# An antibody Fv against a bacterial Nudix hydrolase domain, mutation by mutation

An aspartate on a surface loop marks this site on the target, a bacterial Nudix hydrolase domain-containing protein. Around it lie accessible backbone, a helix and a loop bearing a phenylalanine.

Target sequence: MYTYKYPRPALTVDCAVFCKLDSKLYVLLIQRANAPFQDSWAFPGGFVDMDEDIEVAAYRELKEETGFVGFGLKQFKTYGAVNRDPRGRTVSVVYTGTIVSNELPIVKGDDDAKQAKWIDLEKIPDLAFDHDQIMADILKQL

Starting Fv: VH: QVQLVQSGAEVKKPGASVKVSCKAFGYGVNSPRVHWVRQAPGQGLEWVGWINMLLGLTNYAQKFQGRVTMTRDTSISTAYMELSRLRSDDTAVYYCARKNKINVSVFIWGQGTMVTVSS VL: DIQMTQSPSSVSASVGDRVTIACRASESINNFLNWYQQRPGKAPQLLIYAASTLQSGVPSRFSGSGSGTDFTLTINSLQPEDFATYYCQQTYDLQLTFGGGTKLEIK

A model of the two together, with the target as the first chain:
Amino acid sequence: MYTYKYPRPALTVDCAVFCKLDSKLYVLLIQRANAPFQDSWAFPGGFVDMDEDIEVAAYRELKEETGFVGFGLKQFKTYGAVNRDPRGRTVSVVYTGTIVSNELPIVKGDDDAKQAKWIDLEKIPDLAFDHDQIMADILKQL
Amino acid sequence: QVQLVQSGAEVKKPGASVKVSCKAFGYGVNSPRVHWVRQAPGQGLEWVGWINMLLGLTNYAQKFQGRVTMTRDTSISTAYMELSRLRSDDTAVYYCARKNKINVSVFIWGQGTMVTVSS
Amino acid sequence: DIQMTQSPSSVSASVGDRVTIACRASESINNFLNWYQQRPGKAPQLLIYAASTLQSGVPSRFSGSGSGTDFTLTINSLQPEDFATYYCQQTYDLQLTFGGGTKLEIK
Repeated sequence: MYTYKYPRPALTVDCAVFCKLDSKLYVLLIQRANAPFQDSWAFPGGFVDMDEDIEVAAYRELKEETGFVGFGLKQFKTYGAVNRDPRGRTVSVVYTGTIVSNELPIVKGDDDAKQAKWIDLEKIPDLAFDHDQIMADILKQL
Repeated sequence: QVQLVQSGAEVKKPGASVKVSCKAFGYGVNSPRVHWVRQAPGQGLEWVGWINMLLGLTNYAQKFQGRVTMTRDTSISTAYMELSRLRSDDTAVYYCARKNKINVSVFIWGQGTMVTVSS
Repeated sequence: DIQMTQSPSSVSASVGDRVTIACRASESINNFLNWYQQRPGKAPQLLIYAASTLQSGVPSRFSGSGSGTDFTLTINSLQPEDFATYYCQQTYDLQLTFGGGTKLEIK
């Protein structure tokens, strides 16, 4: 537990990872195990640890929630709308990356993510938090 | 709390087109997917399709393929449904509906737009 | 596509009666089923979501049950304002599919 003299936002990372396969675009999503947005789909991500660089947190969360490793992420944009997270004041730094592959990489959820799945962008479900907006912003630049 | 407000009633002749709007008002976290559902007089509810407001992707019921076009204007939070080559059996109330992201089973409905197709 | 079959298509009942309406999905939809009440000239109003959860403000005489493919809406002690048409709706996939409706008529 940490106690602060002044209030401050929590910091998270979210990983928007894409795979191009056979002229289709897939996105890596996890199905949330817990509230808020239980059973909804979201980018893999989570809170940045106090002794951890933000980029390290992005790779760590991606690995923990999906098992996916082995390619470069780059920082895309920071999302800090006041009400974006119903848990409290939360700012997220979004990382993104795209691979080209002959097959979808194998992924697996963990205790906090019921499932991890490559989802065809044409069949994308509703996303948790502001992740639909994040998706739209990234896709405009691809 | 989010409210969906639709454009007013329309009277059209067979062969014409109609464009119905659905504008979102208020504060809330909503699915980007806007559904369109119609109901002919004395009939049940019939799904027409959806548009994703952020991505622009659409999905239309097979019955309406080739006659329906859904578009959006994100700057004014408005979805549109256009139905062409109207027939008398297209006479119906057209509703838009949008899912709440927090309570993922709950839909918010517009007030409906009556479209009458007659000679 | 998931098909929703609703029965009966109409029912006549008296105030105070218990009424049961059935809805069957062509494949399992877990508990992703809503029930709506629609009064003439009005948009459908949500009664029950997730098969059995009452929407805020809905009287406790309404209840829902079922999972998988078979679902039931029950109205205990029917009231005059319950005269309406009732629809089930699956929310399992990205399309919306509705039952054919049940018109509740008061004797």

Every structure and binding outcome described here comes from computation, not measurement. Binder residues carry H: for the heavy chain or L: for the light chain, and target residues have no prefix. Numbering runs sequentially along each chain, without an antibody scheme.

At the start, that aspartate, Asp126, forms salt bridges with H:Arg33 and H:Lys99 and a hydrogen bond with H:Ser31. H:Lys101 reaches the neighbouring backbone and Asp132, while H:Pro32, H:Leu54 and H:Leu55 rest against the helix. Each step is built on, and compared with, the best design so far, called the reference.

## Step 1. H:Tyr27 and H:Arg33

H:Tyr27 to Gln with H:Arg33 to Val: predicted to be a worse binder. Both lie in CDR-H1, where the tyrosine has no stable contact but the arginine pairs with Asp126 and hydrogen-bonds to the Ile124 backbone. Valine's side chain can do neither, making it the likelier culprit, although the mutations come together and the variant cannot be placed reliably on the target.

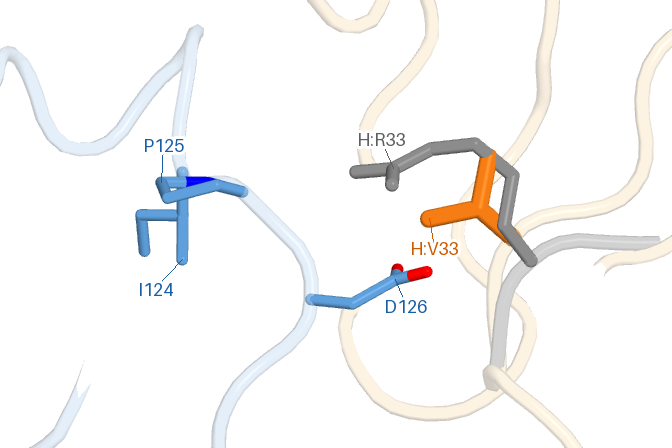
H:Arg33 to Val, with the old side chain gray, the new one orange, and target residues Ile124, Pro125 and Asp126 blue. These views use one predicted model apiece and draw its polar contacts as dashes; some don't hold up in repeat predictions, and the text doesn't count them.

## Step 2. H:Arg33

The H:Arg33 to Asn variant is predicted to bind less strongly. Again no trustworthy complex emerges, and this time only the arginine has changed. Asparagine is polar but short and neutral, which suggests that engaging both Ile124 and Asp126 takes reach and positive charge.

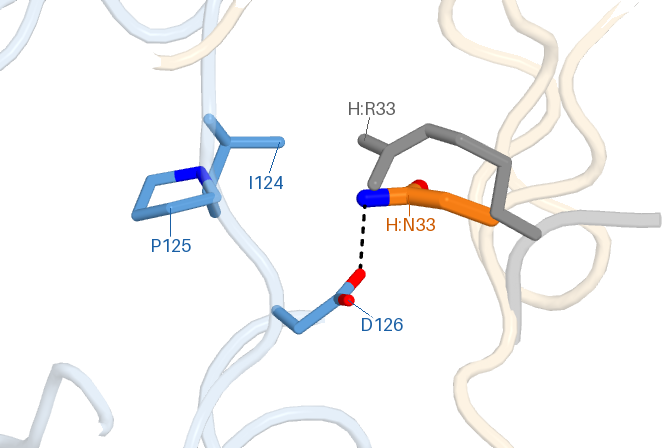
H:Arg33 to Asn beside Ile124, Pro125 and Asp126.

## Step 3. H:Ser105

The H:Ser105 to His variant is expected to show stronger binding than the reference, and replaces it. Neither residue holds a lasting target contact from this CDR-H3 position. Elsewhere, H:Ser31 settles against Asp126, but the contacts offer no direct explanation for the gain.

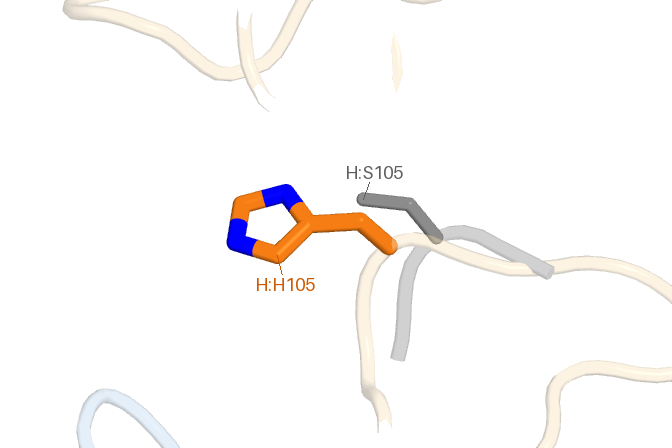
H:Ser105 to His, with no target residue near enough to draw.

## Step 4. L:Leu94

L:Leu94 to Ala: a worse binder in the prediction. In the reference, this CDR-L3 leucine lies against Lys123 and Pro125, whose methylene chain and ring offer nonpolar surface. Alanine loses both contacts, and a new one between H:Arg33 and Pro125 apparently fails to compensate.

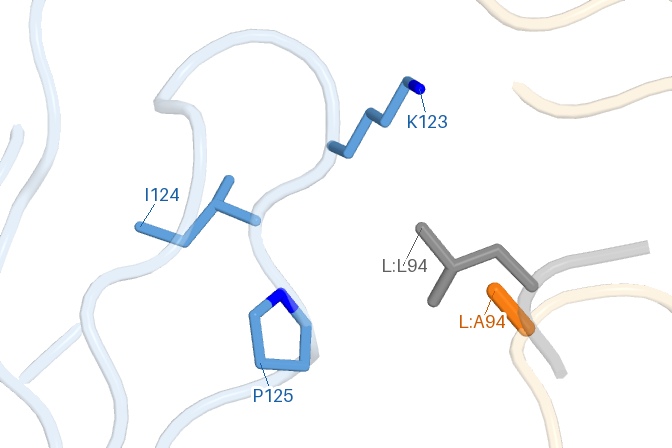
L:Leu94 to Ala beside Lys123, Ile124 and Pro125.

## Step 5. H:Ile102 and L:Leu94

The variant combining H:Ile102 to Asn with L:Leu94 to Pro is modelled as binding less strongly. The asparagine, in CDR-H3, gives up the isoleucine's contact with Phe37, and the proline loses Lys123 and Pro125. Reduced nonpolar packing is a plausible cause, but the cost cannot be divided between the two.

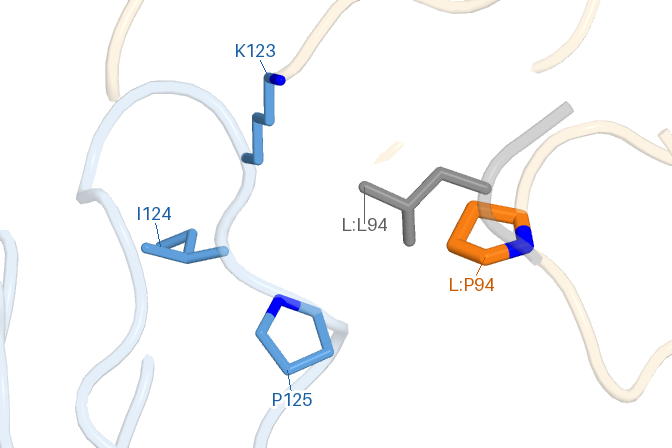
L:Leu94 to Pro beside Lys123, Ile124 and Pro125.

## Step 6. H:Lys101 and L:Leu94

With H:Lys101 to Phe and L:Leu94 to Ile, expected binding is far weaker than that of the reference, and the binder's placement becomes uncertain. The CDR-H3 lysine donates hydrogen bonds to the backbone of Leu127 and Phe129 and pairs with Asp132, none of which a phenyl ring can do. That loss may dominate, though isoleucine's different branching could also disturb the fit against Lys123 and Pro125.

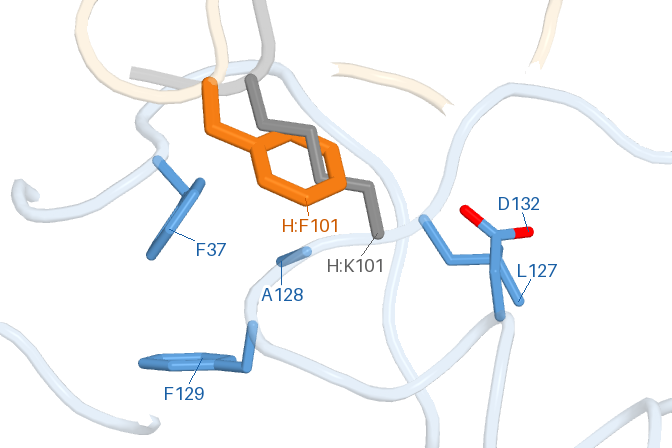
H:Lys101 to Phe among Phe37, Leu127, Phe129 and Asp132.

## Step 7. H:Leu54

H:Leu54 to Lys: computed to be a worse binder. This CDR-H2 leucine leans on Asp132 and Gln133 in the helix. Lysine exchanges that packing for a hydrogen bond to Gln133, while H:Leu55 picks up Met135. No salt bridge to Asp132 results, so a nearby acid is no guarantee that added positive charge will help.

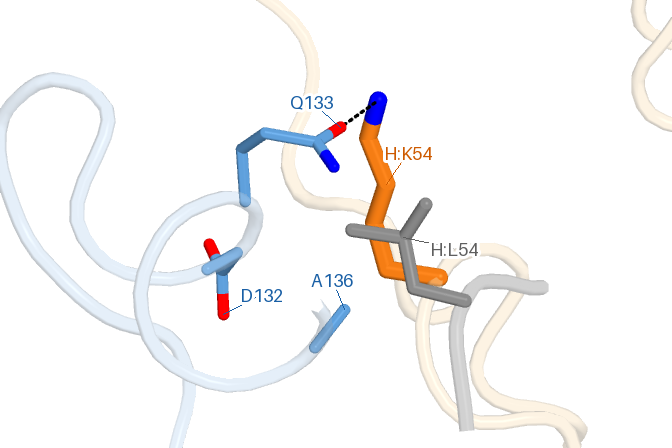
H:Leu54 to Lys beside Asp132, Gln133 and Ala136.

## Step 8. H:Lys99

The H:Lys99 to Arg variant is predicted to bind more strongly and becomes the reference. From CDR-H3, arginine keeps the salt bridge to Asp126 and also packs against it, while H:Lys101 gains contact with Phe37. The broad, flat guanidinium group probably covers the aspartate better than lysine's small tip.

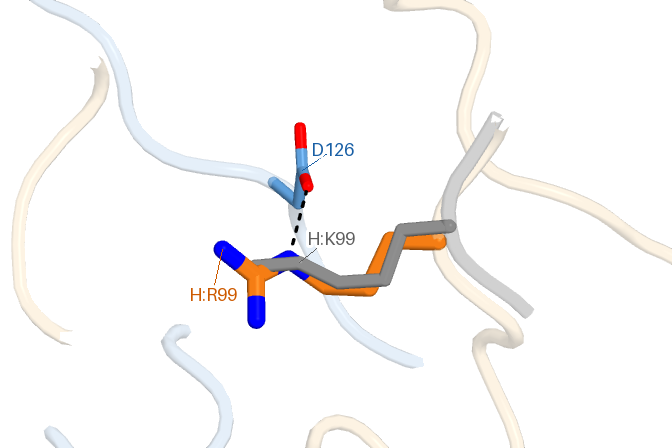
H:Lys99 to Arg beside Asp126.

## Step 9. H:Leu54

The H:Leu54 to His variant is expected to show weaker binding than the reference. Histidine keeps Asp132 and Gln133 and adds Ala136, and H:Leu55 reaches Leu139, so lost contacts cannot account for the result. Since lysine also fares worse here, the position seems to prefer a nonpolar side chain.

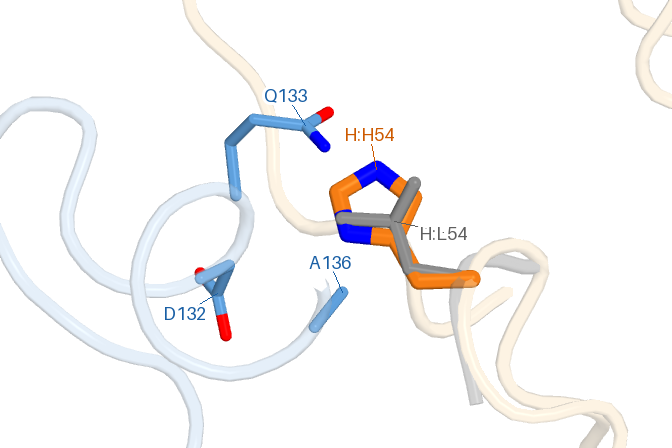
H:Leu54 to His beside Asp132, Gln133 and Ala136.

## Step 10. H:Arg33 and H:Lys101

H:Arg33 to Ile with H:Lys101 to Asn: predicted to be a much worse binder, with no dependable bound structure. The mutations remove the charges that pair with Asp126 and Asp132, along with the long donors that reach the backbone of Ile124, Leu127 and Phe129. The drop exceeds those in steps 1 and 2, consistent with both residues contributing to this reference.

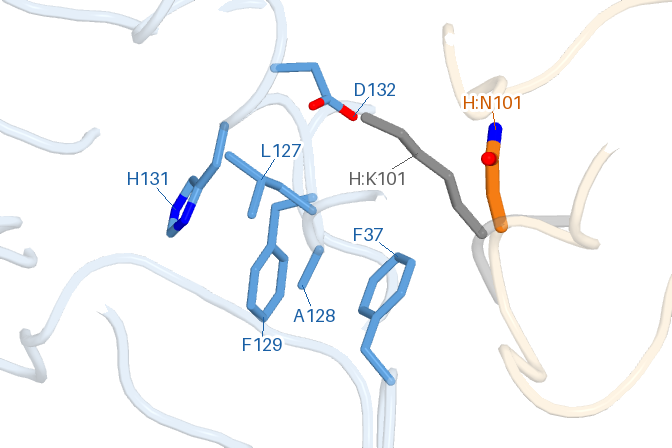
H:Lys101 to Asn among Phe37, Leu127, Phe129 and Asp132.

## Step 11. H:Val29 and H:Pro32

The variant carrying H:Val29 to Ala and H:Pro32 to Glu is computed to bind less strongly. In CDR-H1, neither valine nor alanine consistently touches the target, and glutamate lies against Asp132 as proline does. Repulsion between the two acids is one possible cause; another is a change in loop shape from either mutation.

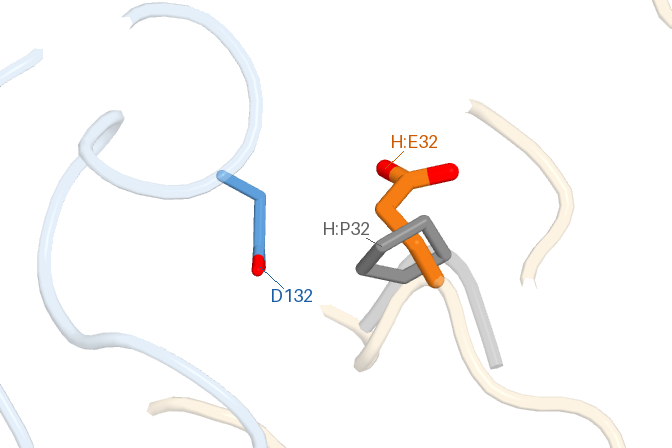
H:Pro32 to Glu beside Asp132.

## Step 12. H:Ser31

The H:Ser31 to Lys variant is expected to bind more strongly than the reference and is carried forward. Serine's hydrogen bond to Asp126 goes, but lysine still touches that residue, bonds to the Leu127 and Phe129 backbone, and forms a salt bridge with Asp132. H:Lys101 surrenders those same backbone bonds and its Phe37 contact.

Meanwhile, the H:Arg33 backbone bonds to Asp126 and H:His105 meets Asp39. The gain may therefore reflect a wider resettling as CDR-H1 takes over a job from CDR-H3.

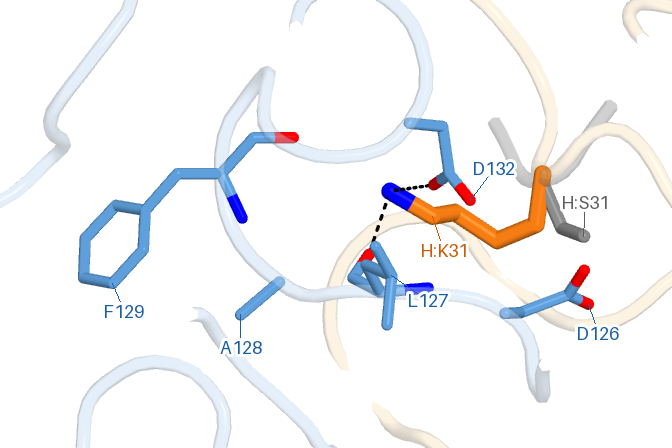
H:Ser31 to Lys among Asp126, Leu127, Phe129 and Asp132.

## Step 13. H:Ile102

H:Ile102 to Glu: a roughly neutral change in predicted binding, so the reference stays. Glutamate preserves the contact with Phe37 and adds Pro86. Its methylene groups may supply enough packing surface to stand in for isoleucine despite the charge.

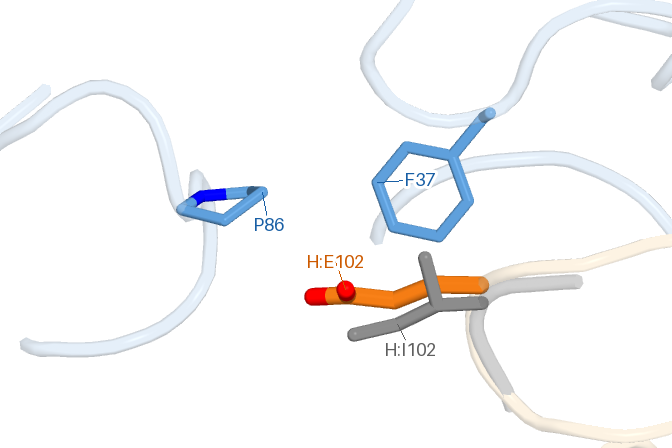
H:Ile102 to Glu beside Phe37 and Pro86.

## Step 14. H:Met53 and L:Tyr92

The variant with H:Met53 to Glu and L:Tyr92 to Asp is predicted to bind more strongly, and both mutations enter the reference. These positions, in CDR-H2 and CDR-L3 respectively, have no persistent target contact before or after.

The contacts change in CDR-H1 instead. H:Val29 now meets Arg84 and Asp130, and H:Asn30 meets Phe37, while H:Lys31 releases Asp126 and the Leu127 and Phe129 backbone. The benefit appears indirect and cannot be assigned to either mutation alone.

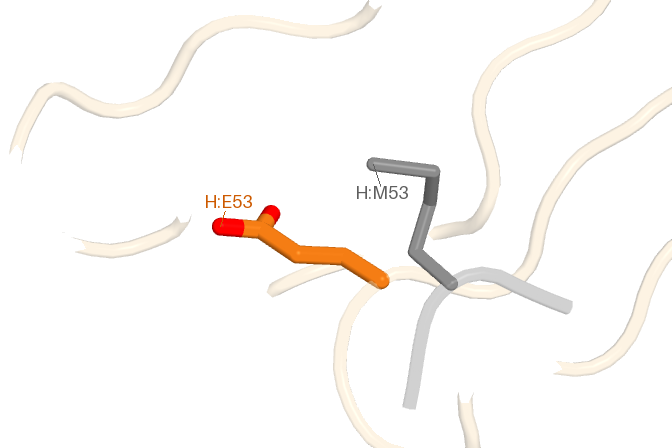
H:Met53 to Glu, with no target residue near enough to draw.

## Step 15. H:Ile102

The H:Ile102 to Leu variant is expected to bind about as well as the reference, which keeps isoleucine. Both isomers rest on Phe37, suggesting that this contact is insensitive to where the side chain branches.

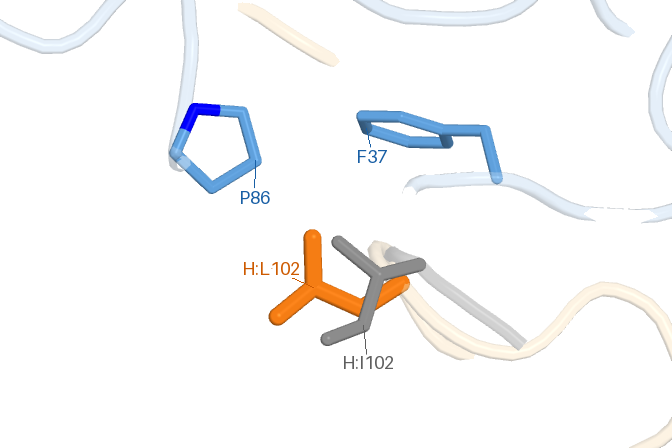
H:Ile102 to Leu beside Phe37 and Pro86.

## The best design and what the target wants

The best of the series is the step 14 variant, predicted to bind far better than the start. It combines H:Ser31 to Lys, H:Met53 to Glu, H:Lys99 to Arg, H:Ser105 to His and L:Tyr92 to Asp.

Final Fv: VH: QVQLVQSGAEVKKPGASVKVSCKAFGYGVNKPRVHWVRQAPGQGLEWVGWINELLGLTNYAQKFQGRVTMTRDTSISTAYMELSRLRSDDTAVYYCARRNKINVHVFIWGQGTMVTVSS VL: DIQMTQSPSSVSASVGDRVTIACRASESINNFLNWYQQRPGKAPQLLIYAASTLQSGVPSRFSGSGSGTDFTLTINSLQPEDFATYYCQQTDDLQLTFGGGTKLEIK

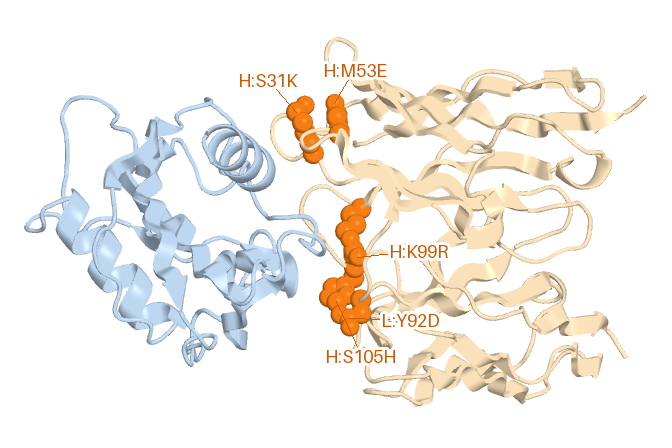
The final complex, with the target pale blue, the binder pale orange and side chains that differ from the start as orange spheres.

The predictions favor long, positive side chains around Asp126, specifically H:Arg33 and H:Arg99, with H:Pro32 packed alongside. They also keep a hydrogen-bond partner at the Leu127 and Phe129 backbone. That role passes from H:Lys101 to H:Lys31 and finally to H:Asn30, and neither lysine retains a steady contact in the final model.

Around this polar centre, the models favor nonpolar packing, with H:Leu54 on the helix beside H:Leu55, and L:Leu94 over Lys123 and Pro125. Phe37 is more tolerant, accepting leucine or glutamate in place of H:Ile102. H:Val104, H:His105 and L:Phe32 extend the interface to Asp39, and H:Val29 to Arg84 and Asp130.

The predictions argue against short, neutral replacements for H:Arg33, polar ones for H:Leu54 and smaller ones for L:Leu94. More tentatively, since the evidence comes from paired mutations, they disfavor placing an acid against Asp132 or removing the donor that serves the Leu127 and Phe129 backbone.